Student: What is the starting design, and how does it sit on its target?

Tutor: It is a helical minibinder against the regulatory protein RecX from Cohnella. Every structure and binding effect here is predicted, not measured.

Target: MARQGYVNDAMFAQRFAEQRVSGQKKGSRLVRQELMQRGVDKREIDEAIKGIDEDAERSAALALALKRWPSVKGKSERERQMKLMNILLRRGFPGAAAREAVRKASEAAADAEEWDAPEEPYEEDGLD

Starting design: SIAAALRSAVPDMKVKYARQQVKFIVHFAKEMTNEEVLSILQDLHAKVKREGDTKEDKRVIKRLERLIKKVEKEIAAAQ

Structure prediction before any mutation:
Amino acid sequence: MARQGYVNDAMFAQRFAEQRVSGQKKGSRLVRQELMQRGVDKREIDEAIKGIDEDAERSAALALALKRWPSVKGKSERERQMKLMNILLRRGFPGAAAREAVRKASEAAADAEEWDAPEEPYEEDGLD
Amino acid sequence: SIAAALRSAVPDMKVKYARQQVKFIVHFAKEMTNEEVLSILQDLHAKVKREGDTKEDKRVIKRLERLIKKVEKEIAAAQ
Repeated sequence: MARQGYVNDAMFAQRFAEQRVSGQKKGSRLVRQELMQRGVDKREIDEAIKGIDEDAERSAALALALKRWPSVKGKSERERQMKLMNILLRRGFPGAAAREAVRKASEAAADAEEWDAPEEPYEEDGLD
Repeated sequence: SIAAALRSAVPDMKVKYARQQVKFIVHFAKEMTNEEVLSILQDLHAKVKREGDTKEDKRVIKRLERLIKKVEKEIAAAQ
């Protein structure tokens, strides 16, 4: 989508960046690349990237990590972590956000805690 | 935030991974408010009820219902 009669390219770039991070779980490096491909001037791109909410970017990285962890295959947890890390880096997330997301997802997956364990030996509700 | 990450993961995940998502919610519950936990559990419950059809999916639904009831009691007790 080229320029569309918005007030200016800066507003377009800012809305684009917000939508891509929060809506499509893309990191700032990929957002920069996509803005370049759409012909936005470097100055407007730099301002849009600077305006990305770091908490939103970290949350997007974690969301993607939690979504992808169950499907990532590997011979070991370390291999799965590295594959997930590569997925996040390819999605444009900064290394720190990607490492934190991988750590949190793998720790959550390894946790054996179950605070909802049934108090009775069984529970029947018409299921077999 | 962790709640935002968990909530946003639910619409796009495949139902066969719902058990893993319950595990994530349980793990992160201590870092969220009860209201945030309840909201995410309800979204996941609705998705599995809508899209799930296997015996495994029915077991996940039952676990979600137990978790929802537990969190609802905790919210009520805090009022």

The binder's first helix lies against the target's Leu62, Ala63, Leu66 and Lys67. From its second, Phe24 and Phe28 cover a hydrophobic patch around the target's Leu66 and Ala108. Its second and fourth helices both meet the target's Trp115.

Student: What does the binder mutation Glu74Arg do, in the fourth helix?

Tutor: It is predicted to be neutral. Glutamate has no stable contact, while arginine reaches the target's Trp115 without evident benefit. The starting design remains the parent sequence.

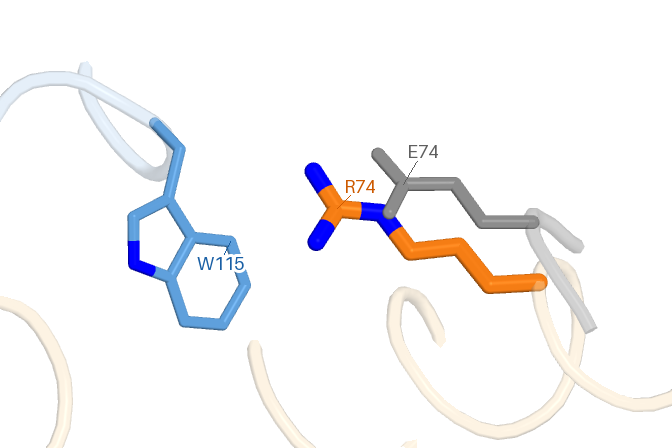
Glu74Arg beside target Trp115, with the old side chain gray, the new one orange and target residues blue. Here and below, any dashes link polar atoms that lie close in one sampled model; the discussion ignores those that don't recur across predictions.

Student: And Ala5Val, in the first helix?

Tutor: It ranks far lower. Alanine nestles against the target's Leu62 and Ala63; with valine, the binder cannot be reliably placed. A branched side chain may fit this close helical contact poorly.

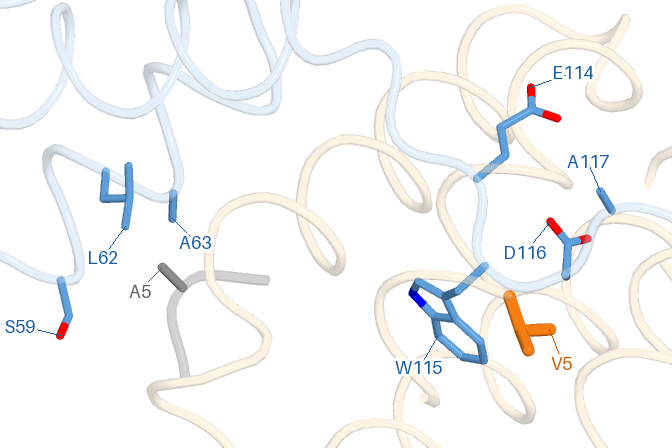
Ala5Val laid onto the parent's pose, with target residues including Ser59, Leu62 and Ala63.

Student: What about Lys23Leu in the second helix with Lys62Arg in the fourth?

Tutor: The pair is predicted to be deleterious. Leucine trades hydrogen bonds to the target's backbone at Ala109 and Asp111 for contact with Ala112, Trp115 and Asp116. Arginine keeps the charge but loses the salt bridge to target Asp125. The binder shifts, and its Val26, Ala29 and Leu67 leave Trp115. Either mutation could be responsible.

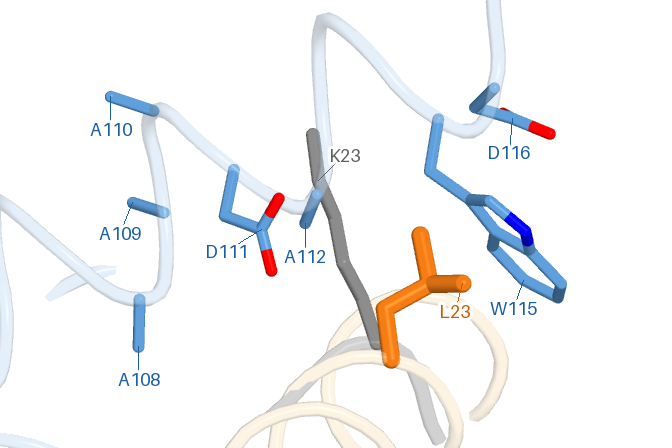
Lys23Leu with target Ala108 through Ala112, Trp115 and Asp116.

Student: Lys23Phe with Arg59Tyr?

Tutor: Together they rank far lower, with no dependable binding arrangement. Phenylalanine cannot donate lysine's side-chain hydrogen bonds, which may matter. The binder's Arg59 has no lasting target contact, but its replacement could also contribute.

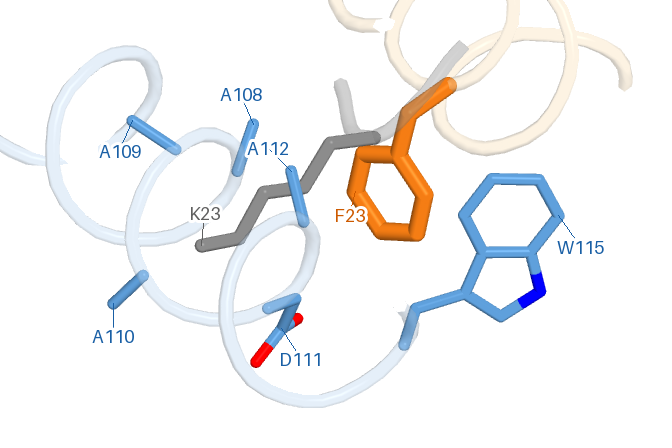
Lys23Phe near target Ala108 through Ala112 and Trp115.

Student: How do Gln20Ile and Phe24Leu fare, both in the second helix?

Tutor: They are predicted to be very harmful, leaving the placement uncertain. In the parent sequence, Gln20 rests on the target's Pro70, and Phe24 spans its Leu66, Trp69, Ala108 and Ala109. Leucine may underfill that patch, though the two effects cannot be separated.

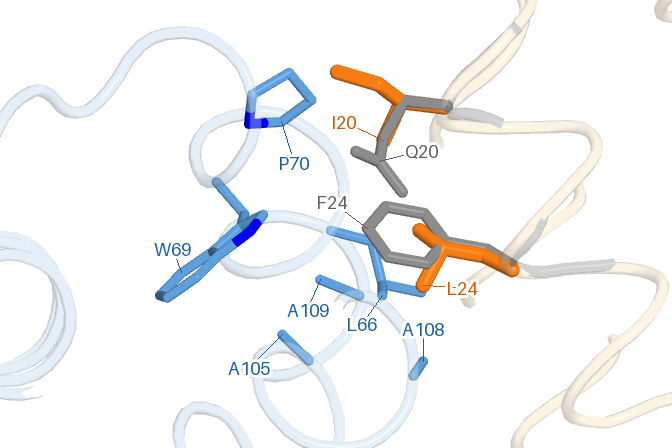
Gln20Ile and Phe24Leu laid onto the parent's pose, near target Leu66, Trp69, Pro70 and Ala108.

Student: Lys58Ile, in the fourth helix?

Tutor: It ranks about level. The binder moves, but neither side chain holds a target contact, which probably explains the tolerance. The parent sequence stays.

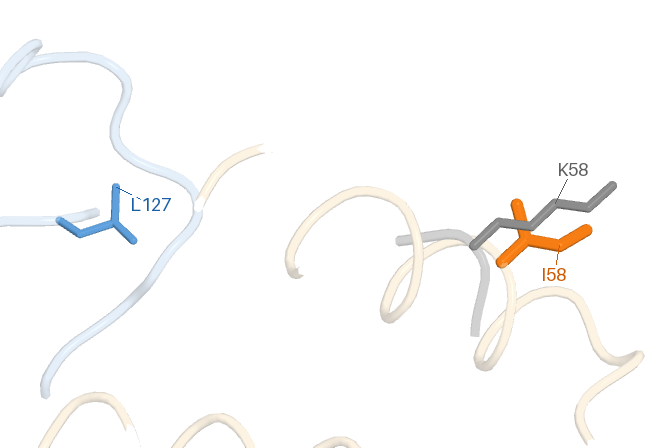
Lys58Ile with target Leu127.

Student: Lys70Ala, further along that helix?

Tutor: That is predicted to be harmful. Lysine only grazes the target's Trp115, and alanine loses even that. As the binder shifts, its Phe24 leaves target Trp69 and its Lys23 loses the hydrogen bond to Ala109. Lys70 may help position the binder indirectly.

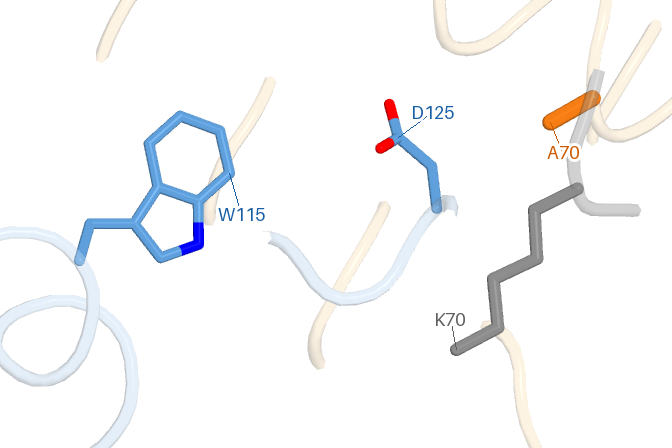
Lys70Ala with target Trp115 and Asp125.

Student: What comes of Pro11Ala with Asn34Leu?

Tutor: This combination ranks far lower and yields no trustworthy complex. Neither original residue, in the first and third helices respectively, has a steady hold on the target, so contacts don't explain it. The binder's own shape might be disturbed.

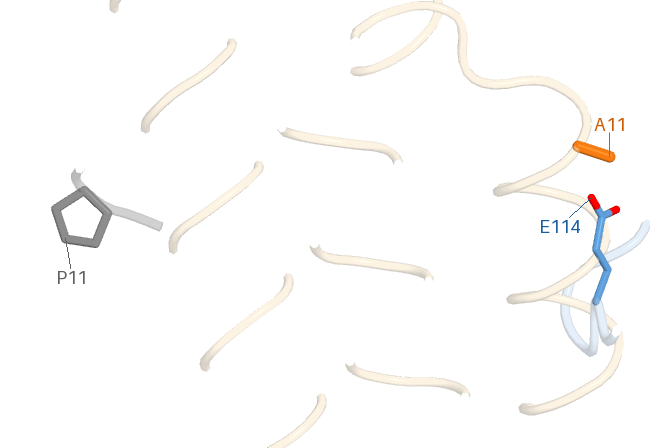
Pro11Ala laid onto the parent's pose, with target Glu114.

Student: And Lys23Leu with Phe28Trp?

Tutor: They are predicted to be strongly deleterious, with no clear placement. Phe28 fits against the target's Leu66, Lys104 and Ala108, where tryptophan may be too bulky. Lys23's hydrogen bonds are removed too, so the blame is unassigned.

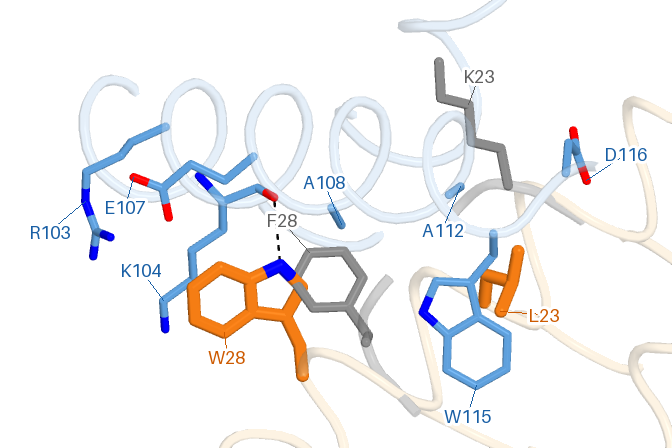
Phe28Trp and Lys23Leu, with target residues including Lys104, Ala108 and Trp115.

Student: What if Lys70Glu reverses that position's charge?

Tutor: It ranks lower. The light touch on target Trp115 disappears, the binder shifts, and its Val26 and Ala29 also leave that ring. Since alanine suffers too, losing lysine's reach or positive charge beside this acidic stretch of the target is likelier than repulsion alone.

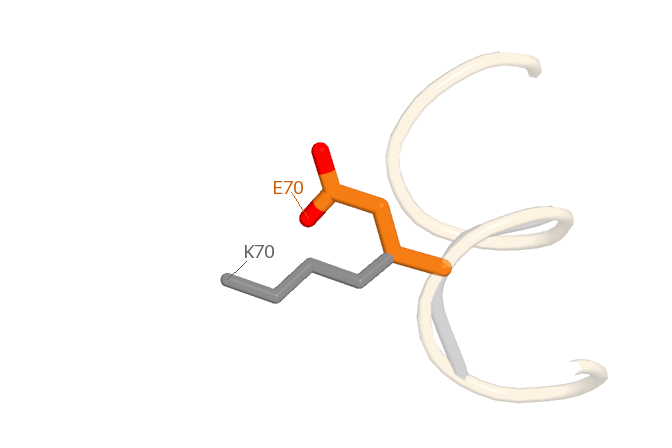
Lys70Glu with the old binder laid onto the new pose and no target residue close enough to draw.

Student: Lys62Phe?

Tutor: The mutation is predicted to be deleterious. The salt bridge to target Asp125 goes, and the ring finds no partner. The binder's Arg19 and Lys23 pair with target Asp116, while its Ala29 and Val71 leave Trp115. Both replacements of Lys62 lose the Asp125 bridge, suggesting it helps here.

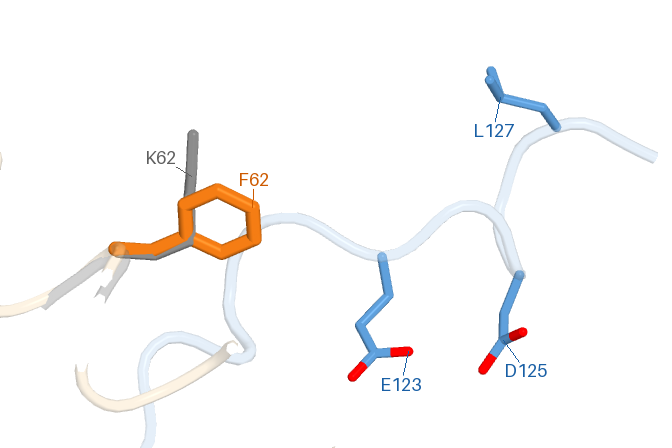
Lys62Phe with target Glu123, Asp125 and Leu127.

Student: And next door, Arg63Thr?

Tutor: It is predicted to be harmless, though no improvement, so it is not kept. Threonine gives up a salt bridge to target Asp116 and merely brushes Glu120. That bridge seems dispensable, perhaps because the binder's Arg66 also pairs with Asp116 in the parent sequence.

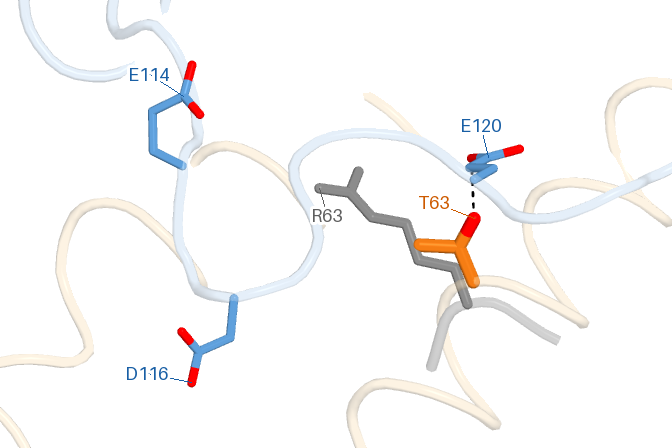
Arg63Thr with target Glu114, Asp116 and Glu120.

Student: How about Gln21Tyr, in the second helix?

Tutor: It ranks higher and becomes the parent sequence. Both glutamine and tyrosine hydrogen-bond to the backbone of target Leu66, so the contacts don't explain the gain. The more rigid ring may suit the partly hydrophobic surroundings.

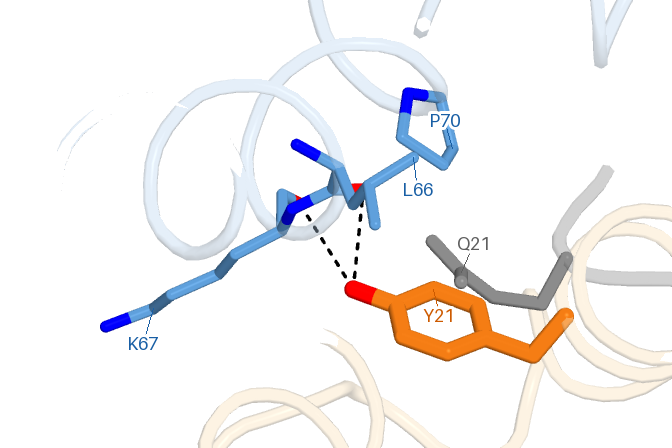
Gln21Tyr with target Leu66, Lys67 and Pro70.

Student: On that parent sequence, what does Ala5Leu do?

Tutor: It is predicted to be harmful. Leucine meets the same target residues as alanine: Ser59, Leu62 and Ala63. However, the binder's Ser1, Leu6 and Asp12 lose their contacts with target Ser59, Leu66 and Lys67, respectively. Taken with valine, this suggests that larger side chains prop the first helix away.

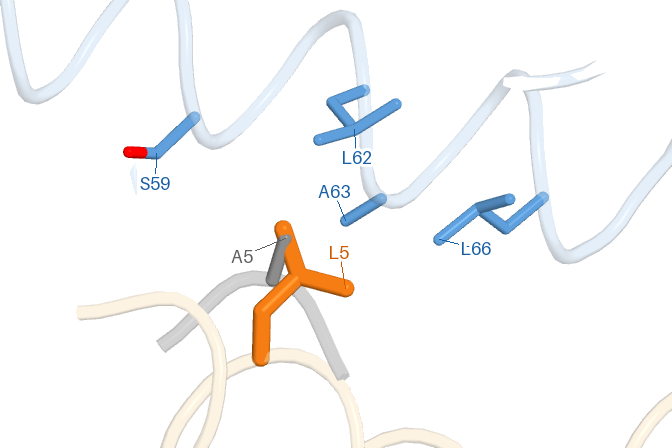
Ala5Leu with target Ser59, Leu62, Ala63 and Leu66.

Student: Ala9Val in the first helix, together with Glu74Arg?

Tutor: The pair is predicted to be beneficial, and both join Tyr21 in the parent sequence. Alanine only skims target Ala63, whereas valine rests against Ala63 and Lys67, plausibly filling spare room. Arg74 meets target Leu127, where glutamate had no partner. The binder's Ile2 and Phe28 also gain contacts, while its Asp12 loosens from Lys67. Glu74Arg alone was neutral, which points toward valine, but that was on another parent sequence, and valine is never tested alone.

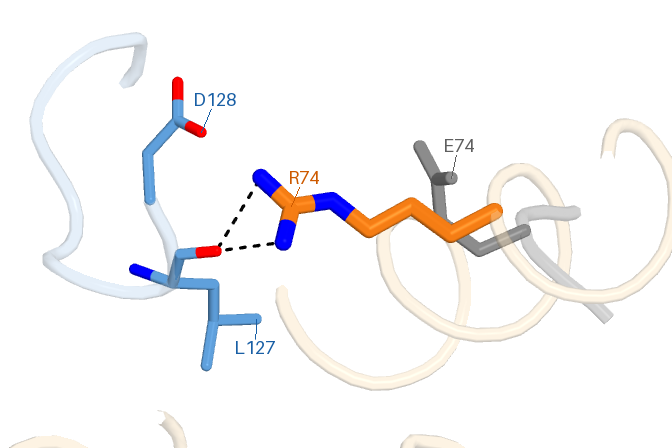
Glu74Arg with target Leu127 and Asp128.

Student: And Asp12Pro, in the first helix?

Tutor: Its rank is essentially unchanged, so it is not kept. Proline sits against target Lys67, which aspartate now scarcely reaches, but the binder's Ser1 and Ile2 lose contact with target Asp55 and Leu62. The gain and losses may cancel.

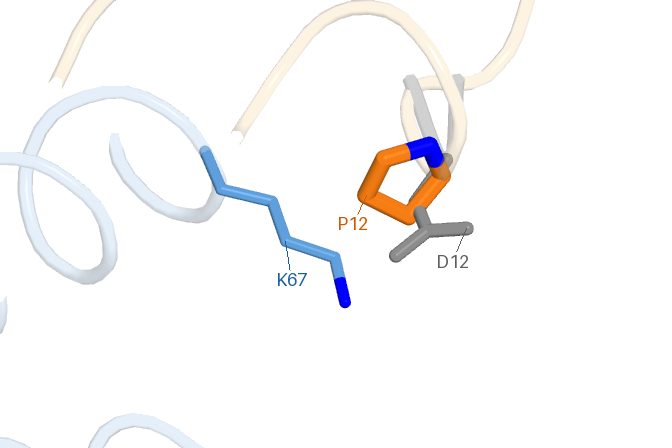
Asp12Pro with target Lys67.

Student: Which design comes out best across the rounds?

Tutor: The one carrying Ala9Val, Gln21Tyr and Glu74Arg. It ranks far higher than the start, and its interface is predicted with confidence.

Final design: SIAAALRSVVPDMKVKYARQYVKFIVHFAKEMTNEEVLSILQDLHAKVKREGDTKEDKRVIKRLERLIKKVEKRIAAAQ

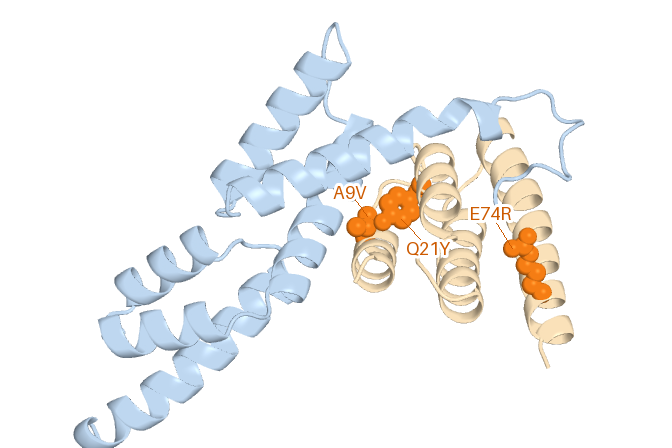
The final complex, with the target pale blue, the binder pale orange and the changed side chains as orange spheres.

Student: So what does this target want from a binder?

Tutor: The predictions favor hydrophobic coverage of its helices. Binder Phe24 and Phe28 cover the patch around target Leu66 and Ala108, with His27 hydrogen-bonding to Asp111 alongside. The first helix does best with a small Ala5 against target Leu62 and Ala63, and accommodates Val9 against Ala63 and Lys67. Tyrosine is favored at binder position 21, although its hydrogen bond is not among the final contacts.

On the other flank, binder Val26, Arg63 and Leu67 meet target Trp115, Arg19 pairs with Asp116, and the long side chains of Lys70 and Arg74 reach Leu127. The predictions favor keeping the binder's Lys62 and Lys70 and avoiding extra bulk at position 5. They also caution against replacing its Lys23, Phe24 or Phe28, although those changes come only in pairs.